Replacements in a nanobody designed against a Tsuneonella carrier domain-containing protein

Target, a carrier domain-containing protein from Tsuneonella (possibly a single domain of it): MLESVGLGGDGDEAIAIENAFARFGVDVPIEDAPKWVTVGDVWSSLCRIVPRAPDQPDAFLRFCTALACESSVDPRLVDQDSRLLV

Starting nanobody, numbered sequentially along the chain rather than by an antibody scheme: QVQLVESGGGLVQPGGSLRLSCAASGSTLDNYYSGWYRQAPGKQRELVAHIWLGVLITYADSVKGRFTISRDNAKNTVYLQMNSLKPEDTAVYYCNERSGEITDGYLPTRGAIDSWGQGTQVTVSS

Backbone model:
């Protein structure tokens, strides 16, 4: 499993996270942002807004695919403990 | 329509310092992203530093500890303080700002204005 999605070095965690929320049709909850360190932190924020997200087929993979669009990592290797930034 | 004007670039010796400024005009929307990017000849544009959602600051590894991004909301101006400059920092530096209408603590995915400056040259020459 990846230790990090690799955002923030030359990547765009802002764009990646905005894309992930947009993929699920919801806006970014600004007050949650200071707590985001890992992929799981952002996923938890999304699931609070879209409680049925975990019930969708491949939902976490779709979320990670949106996050990884600004990096070269394979989204299938991402888990909730993966860090957002290097 | 947001207009961004960079200033503060120039020629400096290695180890020197420069402070870049990016002044924004023409928008009443809330700024939620301010960033500095750079592009050296023959290379892709790369992130240098950004402030996202007012609180999330990120630096490229190559500039951590040497560069500081800050924003003065009253002046609609974002700054990049560059210390301990190296020849590798030579590039055109661009500012990028994103503004939108924040509602009830949520950043909407639509209606954001994404603006770029025309760039300012920084040259670090021994």
């Amino acid at each position: 499993m990846l230790e990090s999605v690799g955002l923030g070095g030359d990547g765009d965690e802002a764009i990646a996270i905005e894309n992930a929320f947009a993929r699920f049709g919801v806006d970014v909850p600004i007050e949650d942002a200071p707590k985001w360190v890992t992929v799981g932190d952002v996923w938890s924020s999304l699931c609070r807004i879209v409680p049925r997200a975990p019930d969708q087929p491949d939902a976490f993979l779709r979320f990670c695919t949106a996050l990884a669009c600004e990096s070269s990592v394979d989204p299938r290797l991402v888990d909730q403990d993966s860090r957002l930034l290097v | 329509q947001v207009q961004l004007v960079e200033s503060g670039g120039g020629l400096v010796q290695p180890g020197g310092s420069l402070r870049l400024s990016c002044a924004a005009s023409g928008s009443t929307l809330d700024n939620y992203y301010s960033g500095w990017y750079r592009q050296a000849p023959g290379k892709q544009r790369e992130l240098v530093a950004h402030i996202w959602l007012g609180v999330l600051i990120t630096y490229a590894d190559s500039v951590k500890g040497r560069f500081t991004i800050s924003r003065d909301n009253a002046k609609n101006t974002v700054y990049l303080q560059m210390n301990s400059l190296k020849p590798e920092d030579t590039a055109v530096y661009y500012c990028n700002e994103r503004s939108g209408e924040i509602t009830d603590g949520y950043l909407p995915t639509r209606g954001a204005i994404d603006s770029w400056g025309q760039g300012t040259q920084v040259t670090v020459s021994s």

Nothing here is measured in a laboratory: the structures and the outcomes are all computed predictions.

Candidate 1. Arg98Val changes a CDR3 residue of the starting nanobody that only grazes the target's Ile15. The variant is predicted to behave as a compromised binder, and the starting design remains the incumbent. No reliable bound arrangement emerges, so contacts cannot explain the loss. The target is acidic, and removing a positive charge may cost more than so light a touch suggests.

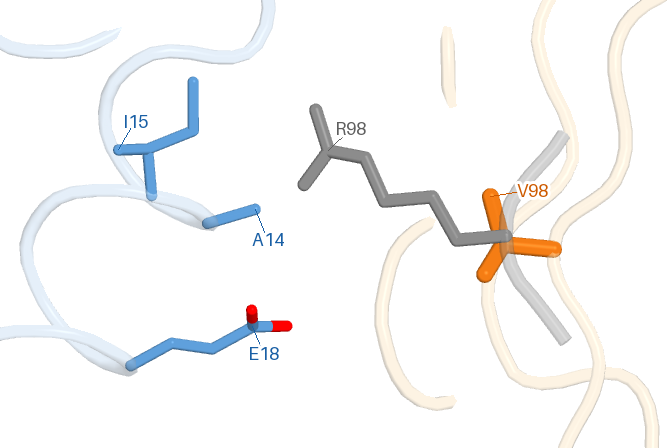
Arg98Val near target Ala14, Ile15 and Glu18, with the old side chain gray, the new one orange and the target's residues blue. Throughout, dashed lines are the polar contacts of just the one model drawn; a bond that most other predictions lack is treated as absent in the text.

Candidate 2. Tyr32Arg/Tyr33Glu replaces neighboring aromatics in CDR1, where Tyr32 brushes the target's Glu18 and Tyr33 rests on its Ala14. For this variant, predicted affinity relative to the incumbent falls, and the pair is dropped. Again the binder cannot be placed with confidence. Glutamate seems a poor partner for a helix that already carries Glu13 and Glu18, but either replacement could be responsible.

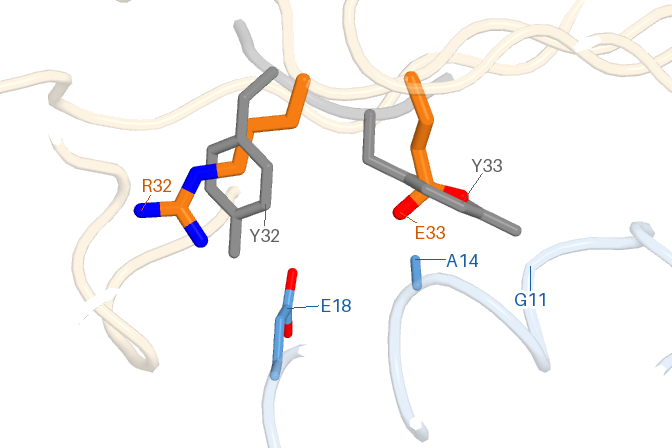
Tyr32Arg/Tyr33Glu with target Gly11, Ala14 and Glu18.

Candidate 3. Tyr106Phe removes the hydroxyl from a CDR3 ring that lies against the target's Asp27, Pro29 and Ile49. The replacement has essentially no effect on predicted binding, so the incumbent stays. Phenylalanine keeps those contacts and adds target Val28. The ring probably does the work here, with little help from the hydroxyl.

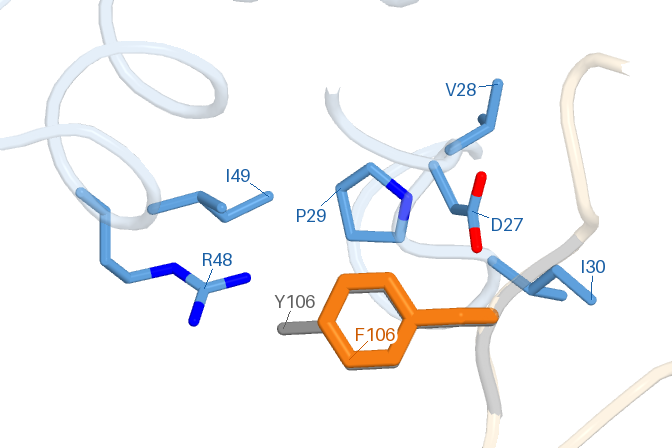
Tyr106Phe with target Asp27, Val28, Pro29 and Ile49.

Candidate 4. Trp52Tyr/Leu56Phe alters CDR2. Trp52 covers the target's Ala14, Ile17, Glu18 and Trp36 and hydrogen-bonds to Glu18, while Leu56 touches target Ala33. The variant is modelled as an improved binder and becomes the incumbent, so both replacements carry forward. Tyr52 keeps the hydrogen bond and trades Trp36 for target Glu13, against which binder His50 now also lies. Phe56 reaches target Glu13, Ile17, Trp36, Leu84 and Leu85. A smaller ring at 52 may make room for a larger one at 56 on this mostly nonpolar patch, though neither can be credited alone.

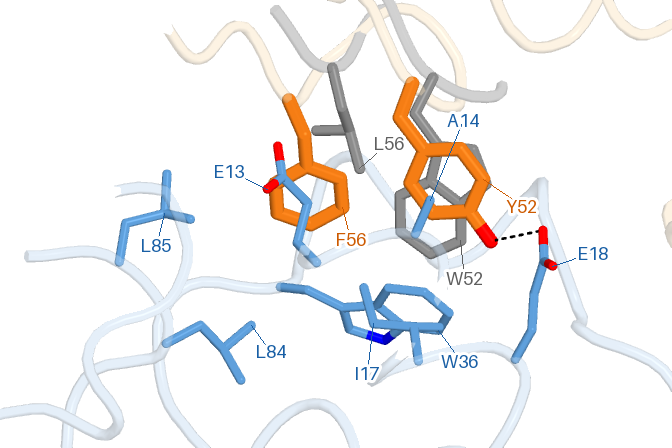
Trp52Tyr/Leu56Phe with target Glu13, Ala14, Ile17, Glu18, Trp36, Leu84 and Leu85.

Candidate 5. Phe56Arg puts a long, positive side chain in place of the CDR2 ring touching the target's Glu13, Ile17, Trp36, Leu84 and Leu85. Predicted affinity falls sharply relative to the incumbent, which keeps Phe56. The variant has no dependable docked structure to inspect. Losing the ring's nonpolar contacts may be costly in this particular design, but where the arginine would sit is unknown.

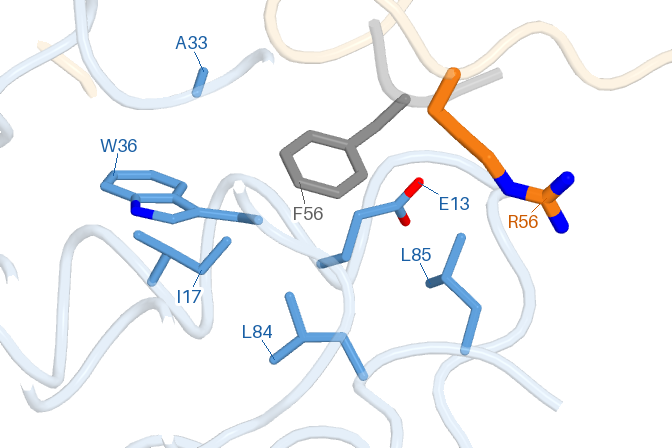
Phe56Arg with target Glu13, Ile17, Ala33, Trp36, Leu84 and Leu85.

Candidate 6. Ile102Pro changes a CDR3 residue that leans on the target's Ile30. The replacement weakens predicted binding and is set aside. Proline makes no consistent contact with the target. Elsewhere, binder Gly105 gains a backbone hydrogen bond to target Glu31 and binder Leu107 meets target Glu18, while binder His50 no longer lies against Glu13. Proline probably both gives up a nonpolar contact and reshapes the loop by restricting its backbone.

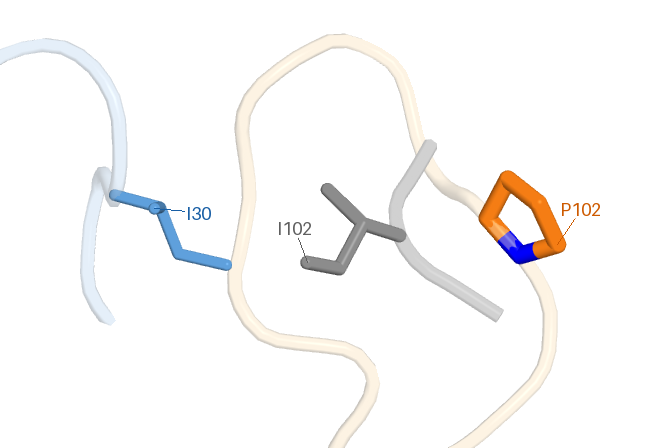
Ile102Pro with target Ile30.

Candidate 7. Pro108Ser changes a CDR3 residue in only glancing contact with the target's Asp27. The variant is predicted to be an improved binder and takes over as the incumbent. Serine itself hardly touches Asp27 either, but binder Arg110 now forms a salt bridge with it, while binder Leu53 loses target Ile30. The benefit is likely indirect: without the proline's rigid ring, the loop may be free to bring Arg110 to the acid.

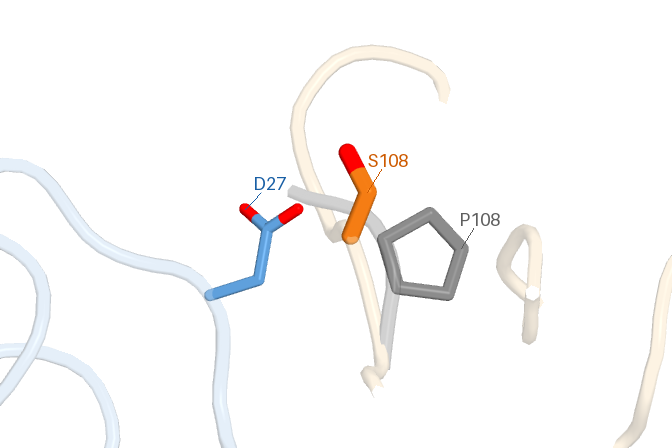
Pro108Ser with target Asp27.

Candidate 8. His50Lys/Phe56Val changes CDR2, where His50 touches the target's Gly11 and hydrogen-bonds to its Glu13, and Phe56 now rests on target Ile17 and Trp36. Predicted affinity stays about level with the incumbent, and neither replacement is kept. Lys50 forms a salt bridge with Glu13, and Val56 touches target Ala33. In the binder, Tyr32 and Leu53 gain contact with target Glu18 and Ile30 respectively, Tyr52 loses Glu13 and Ile17, and Val55 loses Ala33. Gains and losses may cancel, or both replacements may simply be neutral.

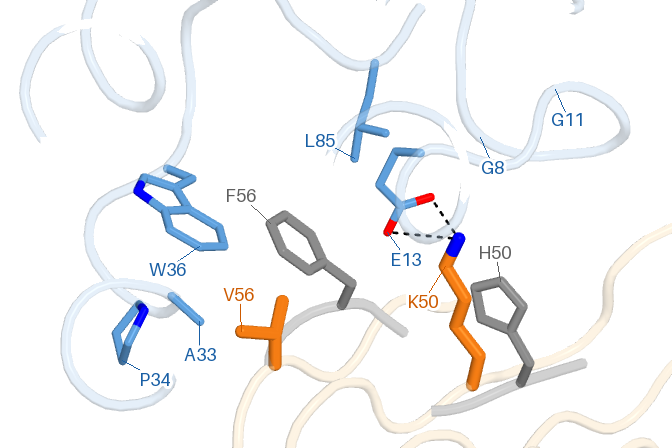
His50Lys/Phe56Val with target Gly11, Glu13, Ala33 and Trp36.

Candidate 9. Ser108Asn lengthens the CDR3 side chain that skims the target's Asp27. Predicted binding is essentially unchanged, and Ser108 stays. Asparagine sits more fully against Asp27 to no evident advantage, which fits the idea that this position matters mainly through its backbone.

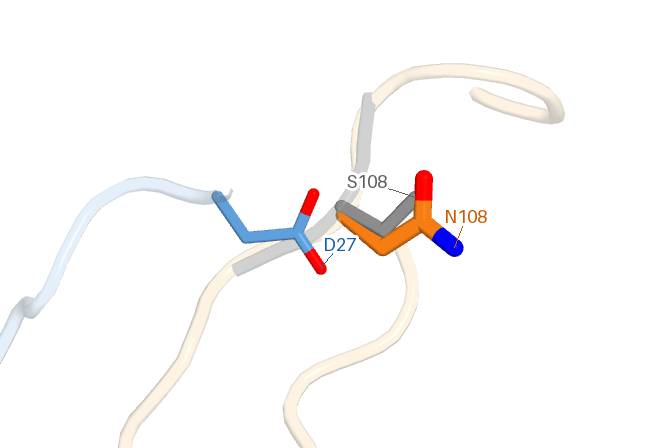
Ser108Asn with target Asp27.

Candidate 10. His50Lys/Thr109His pairs replacements in CDR2 and CDR3. His50 touches the target's Gly11 and hydrogen-bonds to Glu13, and Thr109 lies against target Glu18. The variant is modelled as a compromised binder and is not carried forward. Lys50 makes salt bridges to target Asp12 and Glu13, while His109 only grazes target Glu18 and Ala22. Since Lys50 is tolerated in candidate 8, suspicion falls on the bulkier histidine at 109, although neither is tested alone.

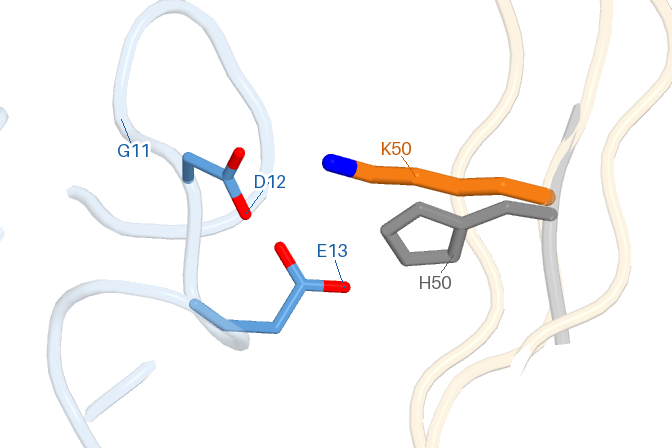
His50Lys with target Gly11, Asp12 and Glu13.

Candidate 11. Tyr32Ala trims to a methyl group the CDR1 ring that lightly touches the target's Glu18. Predicted affinity falls far below that of the incumbent, so the tyrosine stays. Alanine holds no steady contact with the target, but losing so faint a touch hardly explains the drop. The ring may support the shape of the binder's own loops, which would also fit candidate 2.

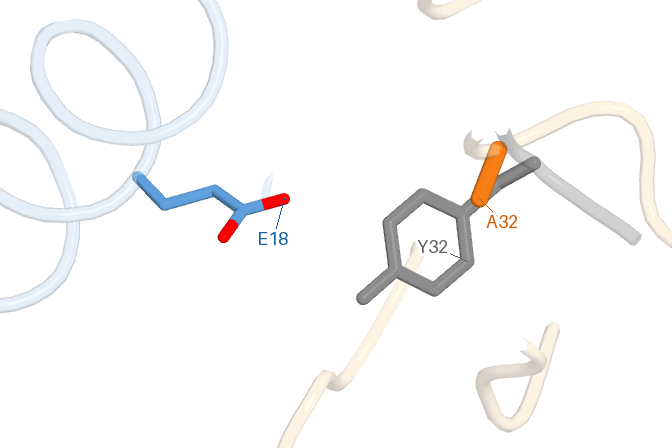
Tyr32Ala with target Glu18.

Candidate 12. Tyr52Leu replaces the CDR2 ring that spans the target's Glu13, Ala14, Ile17 and Glu18, with hydrogen bonds to Glu18 and the backbone of Ala14. The replacement greatly weakens predicted binding and is discarded. Leucine reaches only Glu13 and Ala14. New contacts from binder Tyr33 and Arg98 to target Gly11, and from binder Leu47 to target Gly9, suggest that the nanobody shifts. This helix seems to call for a ring with a hydrogen-bond donor, which tyrosine and tryptophan both offer.

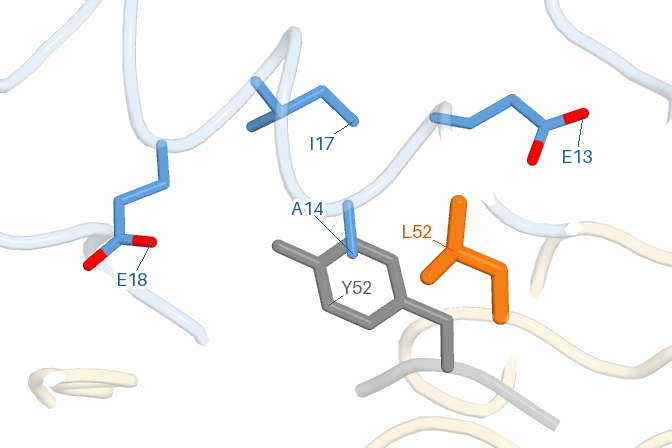
Tyr52Leu with target Glu13, Ala14, Ile17 and Glu18.

Candidate 13. Tyr52Val puts a shorter, branched side chain in place of the same ring, which covers the target's Glu13, Ala14, Ile17 and Glu18. The variant is predicted to be a compromised binder, though less severely than with leucine, and the incumbent stands. Valine likewise keeps only Glu13 and Ala14 and loses the hydrogen bonds. Binder Tyr32 gains Ala14, and binder Leu53 leaves target Ala33. A new hydrogen bond from binder Thr109 to Glu18 may soften the loss.

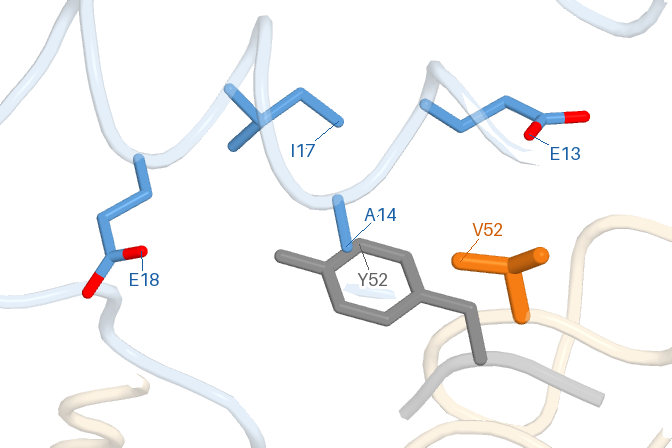
Tyr52Val with target Glu13, Ala14, Ile17 and Glu18.

Candidate 14. Tyr106Trp/Arg110Gln changes CDR3, where Tyr106 lies on the target's Asp27, Pro29 and Ile49 and Arg110 forms the salt bridge with Asp27. Predicted affinity falls relative to the incumbent, and both replacements are left behind. Trp106 keeps the tyrosine's partners and binder Leu107 gains side-chain contact with target Val28, but Gln110 has no lasting hold on the target. The missing salt bridge is the likelier cause, though a cost from the larger ring cannot be excluded.

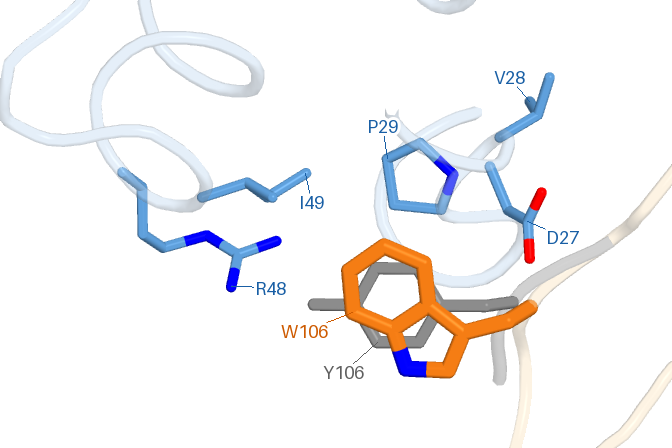
Tyr106Trp with target Asp27, Val28, Pro29, Arg48 and Ile49.

Candidate 15. Ser108Gln places a longer amide at the CDR3 position that just reaches the target's Asp27. The replacement has no appreciable effect on predicted binding, so serine is retained. Like asparagine, glutamine makes fuller contact with Asp27. That these polar residues fare alike suggests that what counts is being rid of the proline.

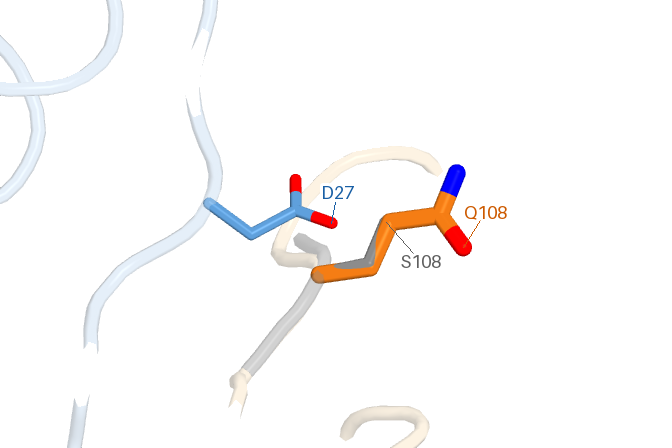
Ser108Gln with target Asp27.

Candidate 16. Leu107Met changes a CDR3 residue whose backbone hydrogen-bonds to that of the target's Val28 and whose side chain sits against target Ile30. The variant is modelled as a severely compromised binder, and Leu107 stays. Methionine preserves both interactions and even adds contact with Val28, so the contacts do not account for the result. Perhaps branched leucine fits more snugly than the slender, flexible methionine.

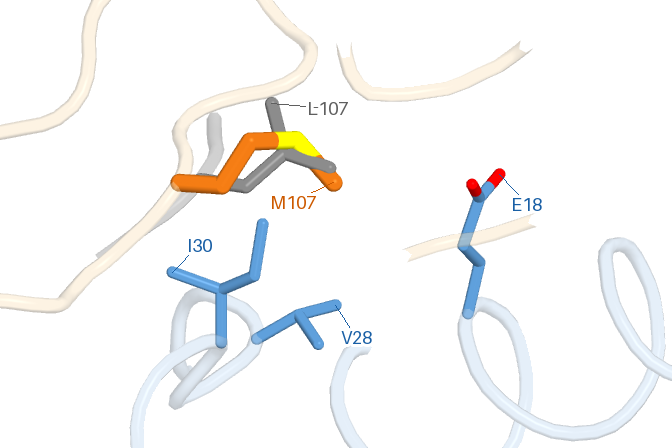
Leu107Met with target Glu18, Val28 and Ile30.

Candidate 17. Gly105Ala adds a methyl group where the CDR3 backbone hydrogen-bonds to the backbone of the target's Ile30. Predicted affinity stays about level, and the incumbent keeps its glycine. Alanine retains the bond and touches target Glu31. The position appears to work through its main chain, with room for a small side chain.

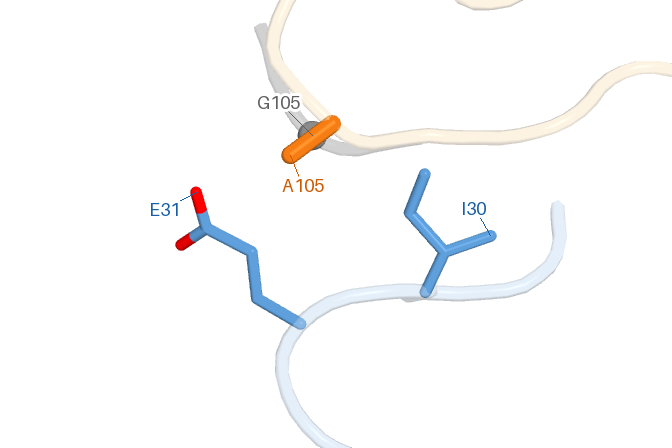
Gly105Ala with target Ile30 and Glu31.

Candidate 18. Phe56Arg repeats the replacement of candidate 5 in an incumbent that now carries Ser108, and in which Phe56 touches only the target's Ile17 and Trp36. Here it improves predicted binding, and the variant becomes the incumbent. Arg56 forms a salt bridge with target Glu13, hydrogen-bonds to the backbone of target Ala33 and Trp36, and lies against both. Binder Tyr32 also settles on target Glu18, and binder Leu53 on Trp36. Arginine seems suited to this spot because its stem can pack while its tip serves an acid and backbone carbonyls. Only Pro108Ser separates this candidate from candidate 5, so a better-anchored CDR3 may let the arginine settle, though the contacts do not establish why the outcome reverses.

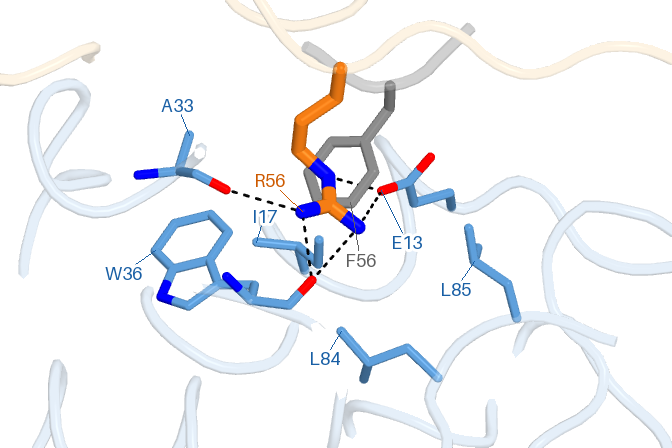
Phe56Arg with target Glu13, Ile17, Ala33, Trp36, Leu84 and Leu85.

Candidate 18 is the best design overall. It differs from the start by Trp52Tyr/Leu56Arg/Pro108Ser and is predicted to bind far better, with a confidently modelled interface.

Final nanobody: QVQLVESGGGLVQPGGSLRLSCAASGSTLDNYYSGWYRQAPGKQRELVAHIYLGVRITYADSVKGRFTISRDNAKNTVYLQMNSLKPEDTAVYYCNERSGEITDGYLSTRGAIDSWGQGTQVTVSS

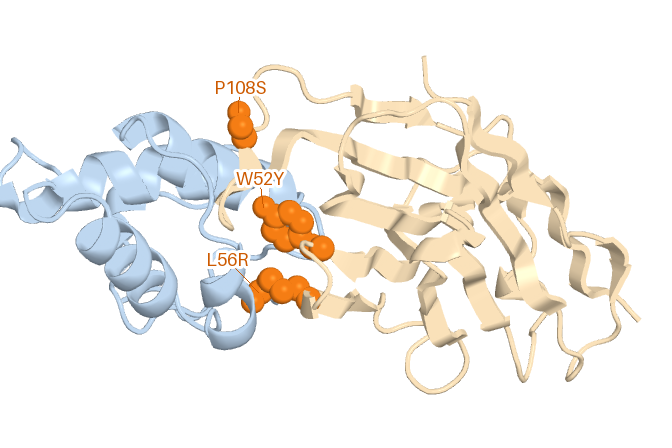
The whole final complex, with the target pale blue, the binder pale orange and the side chains that differ from the start shown as orange spheres.

The predictions favor a binder that combines close packing with well-placed positive charges. Against the target helix from Glu13 to Glu18, they favor a hydrogen-bonding aromatic at binder position 52, with tyrosines kept at 32 and 33 and His50 bonded to Glu13. In the final model, binder Arg56, Arg98 and Arg110 pair with target Glu13, Asp12 and Asp27 respectively. Arginine at 56 is favored only alongside Ser108; with Pro108, phenylalanine fares much better.

Along the target from Asp27 to Ile30, the predictions favor backbone hydrogen bonds from binder positions 105 and 107, with glycine or alanine at 105 and leucine at 107. They also favor Ile102 against target Ile30, tyrosine or phenylalanine at 106 over target Pro29 and Ile49, and serine, asparagine or glutamine at 108. Nonpolar Leu53 and Val55 of the binder cover target Ala33 and its neighbors.

The predictions disfavor leucine or valine at binder position 52, alanine at 32, valine at 98, methionine at 107 and proline at 102 or 108. Arg32, Glu33, His109 and Gln110 are also suspect, though each is seen only in combination. Extra contacts or salt bridges do not by themselves raise predicted affinity, so each replacement is best judged in the design that will carry it.